# Tuning a minibinder against a Flavobacterium receiver domain

An aspartate at the end of a strand, surrounded by more aspartates, marks the most distinctive spot on this target, a response regulator receiver domain-containing protein from Flavobacterium. The starting binder is a helical miniprotein of 92 residues.

Target sequence: MELPKKIFYLDDDLDDLYFFKEVVESLGHEVSIYINGKELLRSLNSKSVRPDIIFLDIRMPVFNGEEILQIIKKDDQFKDIPVVMISGYNSKSLVRQYLDAGANYLMKKPSSMADYKSSVERVLDIDWENFQAFA

Starting binder sequence: QRRRRRRRDREEAFEEIEEELERLLSGFSPAFRARFRRMLRRKRRRYLGSEDGEEEEEEVAELMRQDLFLAFQLFIFVYLKRQRERRRRRRR

The predicted pose of the binder on its target:
Amino acid sequence: MELPKKIFYLDDDLDDLYFFKEVVESLGHEVSIYINGKELLRSLNSKSVRPDIIFLDIRMPVFNGEEILQIIKKDDQFKDIPVVMISGYNSKSLVRQYLDAGANYLMKKPSSMADYKSSVERVLDIDWENFQAFA
Amino acid sequence: QRRRRRRRDREEAFEEIEEELERLLSGFSPAFRARFRRMLRRKRRRYLGSEDGEEEEEEVAELMRQDLFLAFQLFIFVYLKRQRERRRRRRR
Repeated sequence: MELPKKIFYLDDDLDDLYFFKEVVESLGHEVSIYINGKELLRSLNSKSVRPDIIFLDIRMPVFNGEEILQIIKKDDQFKDIPVVMISGYNSKSLVRQYLDAGANYLMKKPSSMADYKSSVERVLDIDWENFQAFA
Repeated sequence: QRRRRRRRDREEAFEEIEEELERLLSGFSPAFRARFRRMLRRKRRRYLGSEDGEEEEEEVAELMRQDLFLAFQLFIFVYLKRQRERRRRRRR
């Protein structure tokens, strides 16, 4: 049994937030879900909980997720927290936008729930200190 | 004008997927089906509101199909998990 991780997930779709939370908690981890970036930033700044990793939904038309990502990556206290984009559909320009803003990885949503669970597990097991993007 | 055609194509693809999912839901309660339909309406707005049309529409439709079927599976998973939790609370 691996140590529980603390995960923040930001998405403006309430269903996707609860889906992620229920799946990831079934894997034994702690998840805080946020429907908007200001609430996520408030939690980070309160310092009551430091996440091991942040998941950010790429398709958030209501809020500028790039701005939230940039705020995190400019802050010396938080810039080392891995930020993973998660999406089932994304444009090339939107992906480039988030990568340029400092996102660490893209997790594509697979087509089955079993693969969804294993994809999350693989991302949580990445050694971010030694992570190198492969070609 | 190309934007309008792409939106119509996405609407048609979404409706085909929705009909298929509705058939799979036929054995669930009216309340459960209504909740699922509300989720589908929200996802429809996200898919049809996208202006990034660099991908071919066939590729977009396939990705949309995959995402919607995943959402269906996750919706059922959460429902069953909550039913088990309700039974545990009543036994206490």

That aspartate is the target's Asp57, and Asp11, Asp12, Asp13, Asp15 and Asp16 extend the acidic patch. Nearby lie a more hydrophobic surface formed by Phe19, Val23, Met113 and Tyr116, a loop running from Lys109 to Ser112, and another loop carrying Tyr89. The binder faces this site with its second and third helices.

Every structure here, and every gain, loss or tie, is a computed estimate rather than a measurement. Each design is built on the best one so far, called the template, and compared with it.

## Design 1: Leu70→Phe + Phe77→Tyr

With Leu70→Phe + Phe77→Tyr, predicted binding goes down sharply. In the template, the binder's Leu70 rests against target Lys109, Ser112 and Tyr116, while its Phe77 lies on target Glu22, Val23, Met113 and Lys117. The variant cannot be placed reliably on the target, so there are no new contacts to read. A rigid ring at 70 may crowd the loop, or the hydroxyl at 77 may lack a partner, but the effects cannot be separated.

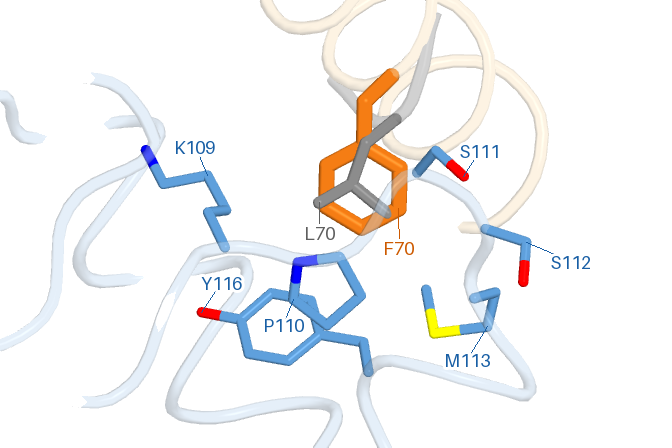
Leu70→Phe near target Lys109 to Met113 and Tyr116, with the old side chain gray, the new one orange and target residues blue. Throughout, dashed lines are the polar contacts of just the one model drawn; the text counts only contacts that most of the models share.

## Design 2: Leu70→Met + Leu74→Tyr

Leu70→Met + Leu74→Tyr makes the modelled binder far less sticky toward the target. Leu74, a helical turn beyond Leu70 in the binder, normally nestles among target Phe19, Met113 and Tyr116. Again no trustworthy complex emerges. Tyrosine may be too large and polar for that spot, though methionine could equally be responsible.

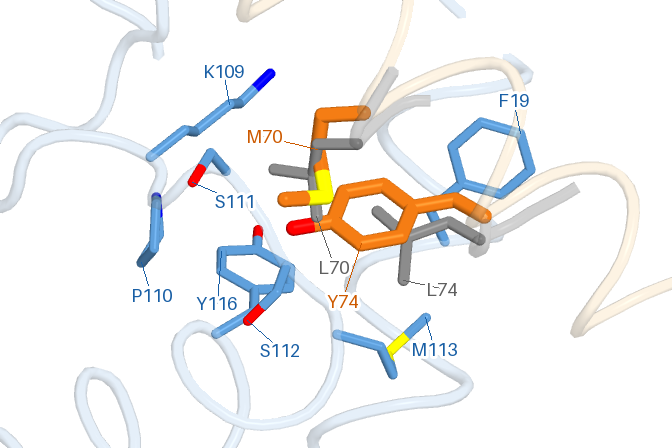
Leu70→Met + Leu74→Tyr beside target Phe19, Lys109 to Met113 and Tyr116.

## Design 3: Met39→Ala

Met39→Ala is predicted to be detrimental to binding, relative to the template. From the binder's second helix, methionine reaches target Asp15 and Phe19, whereas alanine only grazes Asp15. Other contacts shift too. Binder Arg35 and Arg42 gain salt bridges, but binder Arg46 loses target Asp13, and binder Phe77 slips off target Glu22 and Val23. The long side chain probably helps seat the whole binder.

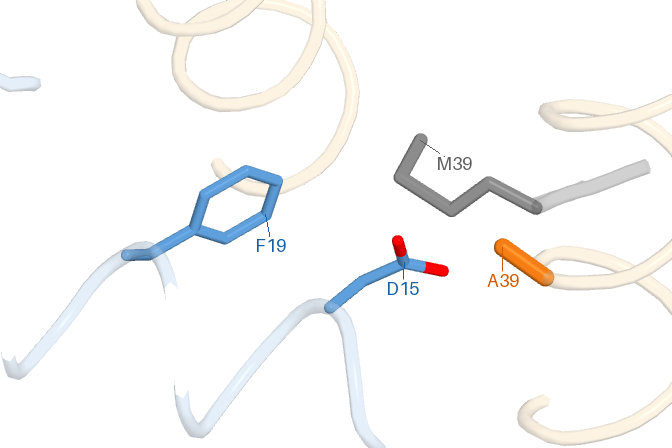
Met39→Ala next to target Asp15 and Phe19.

## Design 4: Met39→Glu + Asp67→Asn

For the Met39→Glu + Asp67→Asn variant, computed affinity declines steeply. The binding arrangement becomes uncertain, and either mutation could be the cause. Glutamate would bring negative charge close to target Asp15, while neutral asparagine cannot keep the salt bridge between binder Asp67 and target Lys109.

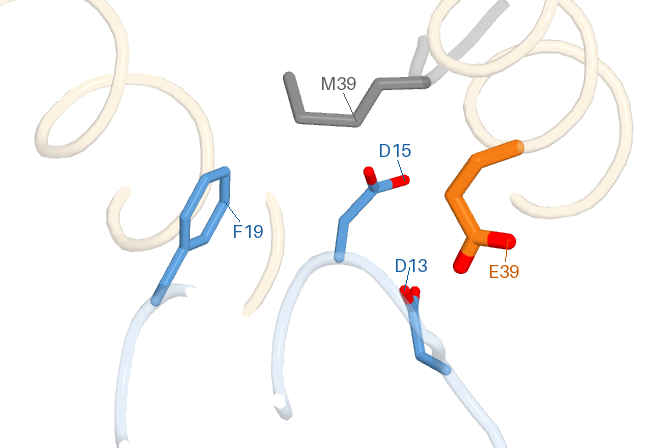
Met39→Glu near target Asp13, Asp15 and Phe19, with the variant superimposed on the earlier design's pose.

## Design 5: Phe69→Gln

With Phe69→Gln, predicted binding stays about where it was. The binder's Phe69 has no consistent contact with the target, and glutamine merely brushes target Ser111. This position on the third helix seems peripheral enough to accept either an aromatic or a polar side chain. The template is unchanged.

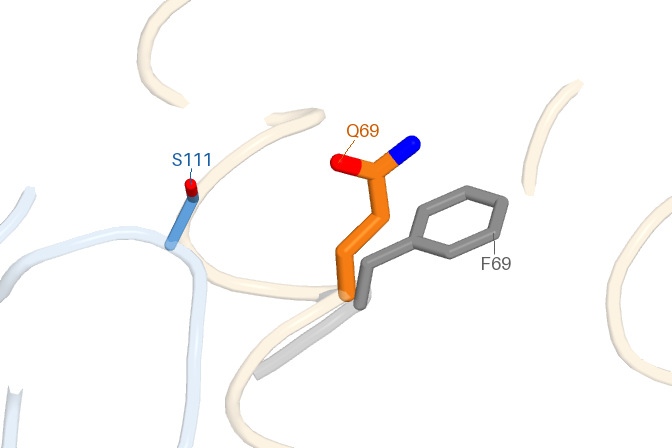
Phe69→Gln beside target Ser111.

## Design 6: Arg46→Ala

Arg46→Ala leaves the modelled binder much less sticky. The binder's Arg46 forms salt bridges with target Asp12 and Asp13 and a hydrogen bond to the backbone of target Arg59. With alanine, the binder has no dependable placement. Arginine's long reach and positively charged, hydrogen-bonding tip suit a cluster of carboxylates, and this single mutation suggests that it anchors the complex.

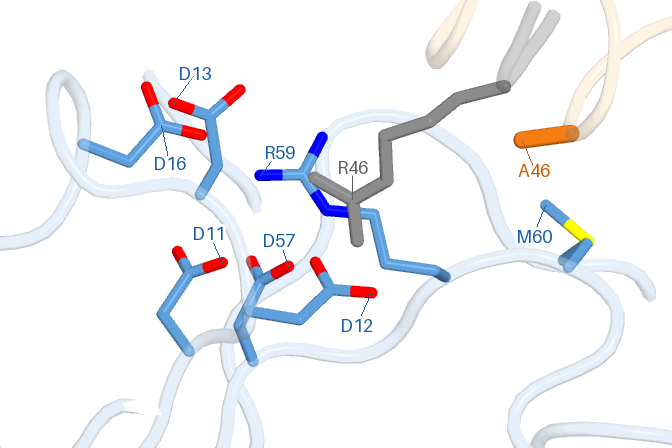
Arg46→Ala at target Asp11, Asp12, Asp13, Asp16, Asp57, Arg59 and Met60.

## Design 7: Arg42→His

Arg42→His is expected to be roughly neutral for binding, and it is not adopted. The binder gives up a salt bridge to target Asp15, and histidine leans on target Asp13 instead. Salt bridges evidently differ in value: this one, at the rim of the acidic patch, appears replaceable.

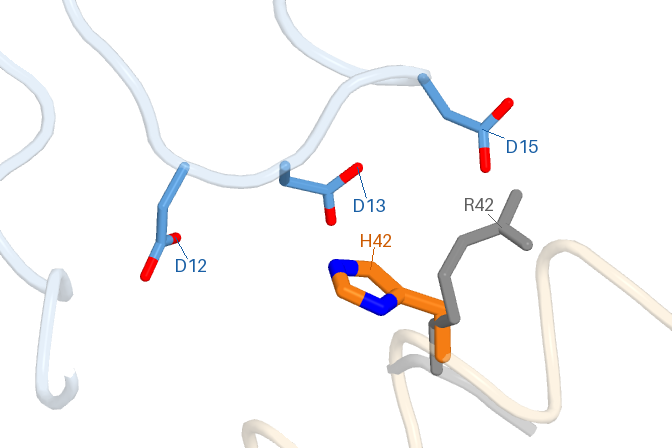
Arg42→His near target Asp12, Asp13 and Asp15.

## Design 8: Gly49→Ala + Phe69→Gln

For the Gly49→Ala + Phe69→Gln variant, predicted affinity improves. Binder position 49 makes no lasting target contact before or after, and Gln69 again just skims target Ser111, so contacts do not explain the gain. Since Phe69→Gln alone was neutral, the benefit likely comes from Gly49→Ala or from the pairing. Alanine favors a helix more than glycine does and may steady the one carrying Arg46. Both mutations enter the template.

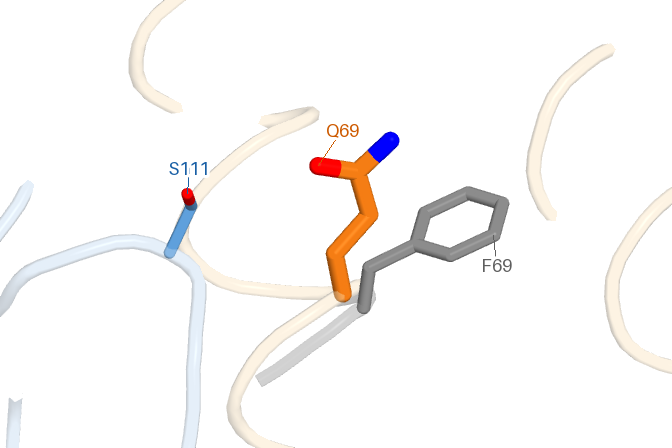
Phe69→Gln, from the double mutant, next to target Ser111.

## Design 9: Gln73→Arg

With Gln73→Arg, computed binding goes down by a wide margin. The binder's Gln73 hydrogen-bonds to the backbone of target Ser111 and Met113 and lies against Ser112. Arginine keeps only the bond to Ser111, and a new salt bridge between binder Asp52 and target Arg59 does not compensate. Glutamine's amide can both donate and accept hydrogen bonds, which probably suits this exposed backbone better than arginine's donor-only tip.

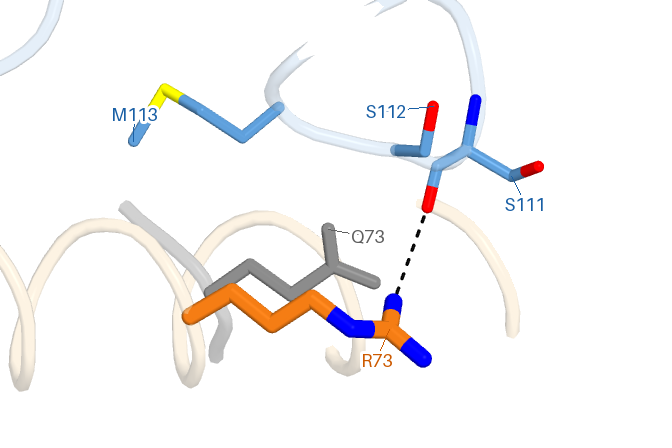
Gln73→Arg beside target Ser111, Ser112 and Met113.

## Design 10: Phe77→Trp

Phe77→Trp renders the modelled binder stickier toward the target. In the current template, binder Phe77 covers target Glu22, Val23 and Met113. Tryptophan retains these and extends to target Ser26, so the broader ring seems to cover more of the helix surface. Because a larger aromatic fits, size at 77 is an unlikely explanation for design 1. Trp77 is carried forward.

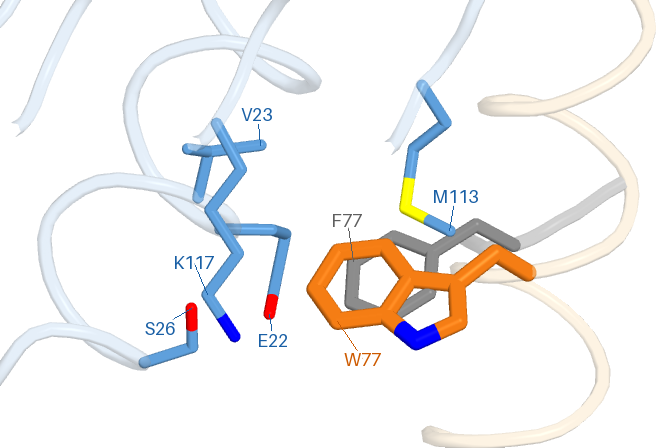
Phe77→Trp against target Glu22, Val23, Ser26, Met113 and Lys117.

## Design 11: Leu63→Val

Leu63→Val is predicted to be beneficial relative to the template. At this position on the binder's third helix, leucine and valine both contact target Gly88 and Tyr89. The difference appears a turn away, where binder Glu59 now also meets target Tyr89. The shorter side chain may let the helix settle closer to that loop. Val63 joins the template.

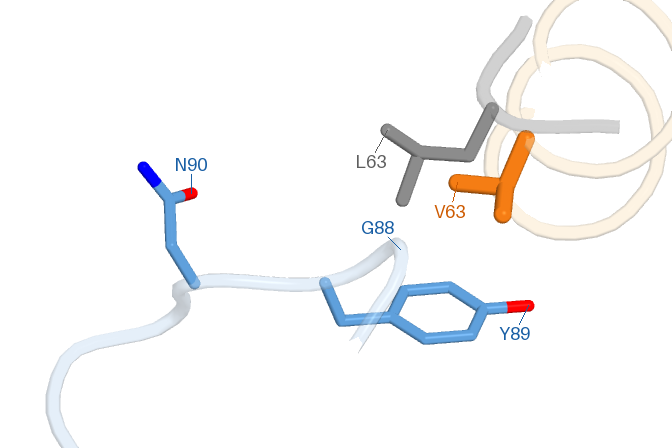
Leu63→Val near target Gly88, Tyr89 and Asn90.

## Design 12: Tyr47→Trp + Ser50→Phe

For the Tyr47→Trp + Ser50→Phe variant, computed affinity holds roughly steady. Neither original binder residue contacts the target consistently. Trp47 now lies on target Arg59, and Phe50, in the loop after the second helix, on target Arg59 and Tyr89. However, binder Glu59 loses target Tyr89, and binder Lys43 comes near the like-charged target Arg59. Gains and losses may cancel, and neither mutation is kept.

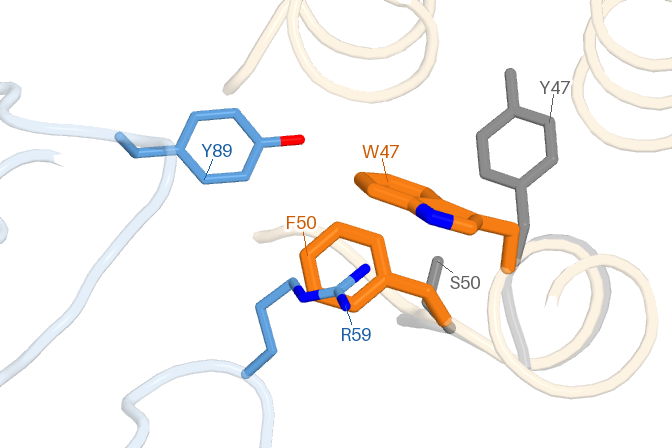
Tyr47→Trp + Ser50→Phe beside target Arg59 and Tyr89.

## Design 13: Leu70→Ile

With Leu70→Ile, predicted binding goes down. The binder's Leu70 here touches target Lys109, Ser111, Ser112 and Tyr116 and makes a backbone-to-backbone hydrogen bond with Ser111. Isoleucine loses Lys109 and that bond. Binder Gln73 also parts from target Ser112, and binder Glu59 from target Tyr89. The two side chains are isomers, so shape is the probable cause: isoleucine branches closer to the backbone and may hold the target loop away.

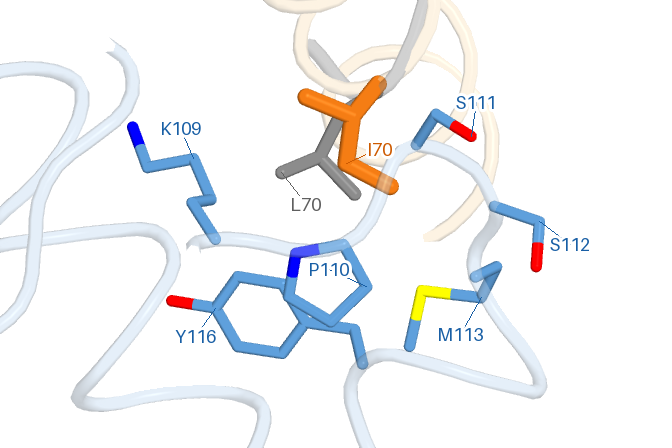
Leu70→Ile against target Lys109 to Met113 and Tyr116.

## Design 14: Tyr47→Trp

Tyr47→Trp alone makes the modelled binder about as sticky as before. Where binder Tyr47 had no stable contact, tryptophan makes only a glancing one with target Tyr89. Extra bulk at this edge seems to offer little, and the template keeps tyrosine.

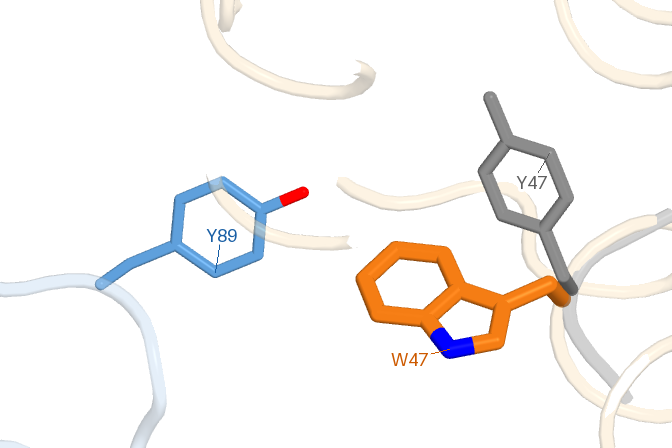
Tyr47→Trp near target Tyr89.

## Design 15: Gln73→Trp

Gln73→Trp is expected to be detrimental to binding. In this template, binder Gln73 rests on target Ser112 and hydrogen-bonds to the backbone of target Met113. Tryptophan hardly reaches Met113 and keeps neither interaction. Arginine lost the same interactions, which suggests that the position needs a compact, well-aimed polar group.

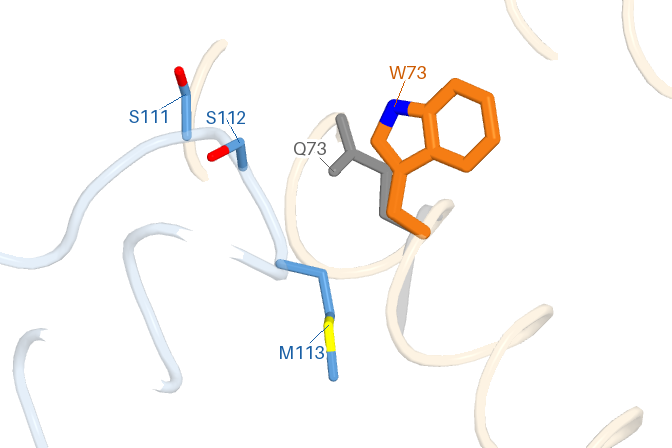
Gln73→Trp beside target Ser111, Ser112 and Met113.

## Design 16: Gln66→Ser

For the Gln66→Ser variant, predicted affinity is essentially unchanged. The binder's Gln66 lies against target Ser111, while serine makes only light contact with target Lys109, Pro110 and Ser111. Glutamine's packing appears to contribute little here, and the template stays as it is.

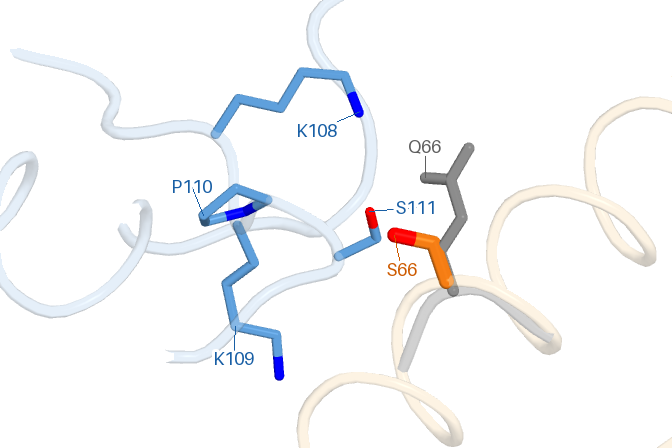
Gln66→Ser near target Lys108, Lys109, Pro110 and Ser111.

## The final design

The best design overall is design 11, which carries Gly49→Ala + Leu63→Val + Phe69→Gln + Phe77→Trp. It is predicted to bind far better than the starting binder, and its interface is modelled with confidence.

Final binder sequence: QRRRRRRRDREEAFEEIEEELERLLSGFSPAFRARFRRMLRRKRRRYLASEDGEEEEEEVAEVMRQDLQLAFQLFIWVYLKRQRERRRRRRR

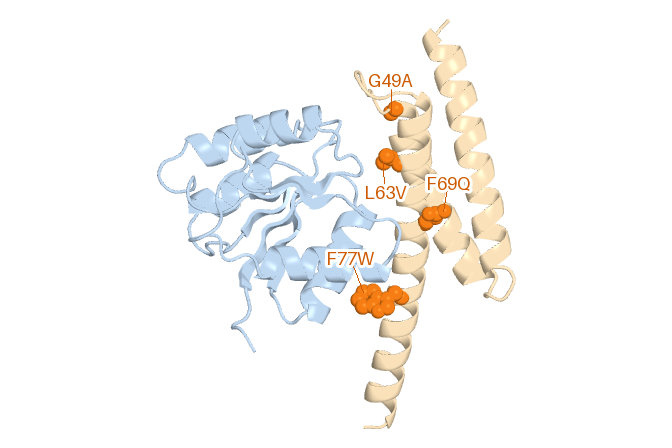
The whole final complex, with the target pale blue, the binder pale orange and the side chains that differ from the start as orange spheres.

## What this target wants from a binder

The predictions favor an arginine anchored in the acidic patch. In the final model, binder Arg46 engages target Asp11, Asp12, Asp13, Asp16 and Asp57, with binder Lys43 supporting it. They also favor a long hydrophobic side chain at binder position 39, reaching target Phe19, and possibly a helix-forming alanine at 49.

Along the binder's third helix, they favor a small hydrophobic residue at 63 against target Tyr89, leucine at 70 and glutamine at 73 along the target's Lys109 to Met113 stretch, and a broad aromatic at 77 over target Val23 and Met113. Binder Leu74 and Asp67 are also well placed, on target Phe19 and Lys109 respectively, although neither was mutated alone.

Binder positions 42, 47, 50, 66 and 69 appear tolerant of the substitutions tried. The predictions argue against shortening Arg46 or Met39, branching near the backbone at 70, and replacing Gln73 with a bulkier side chain that gives up its hydrogen bond to the backbone of target Met113.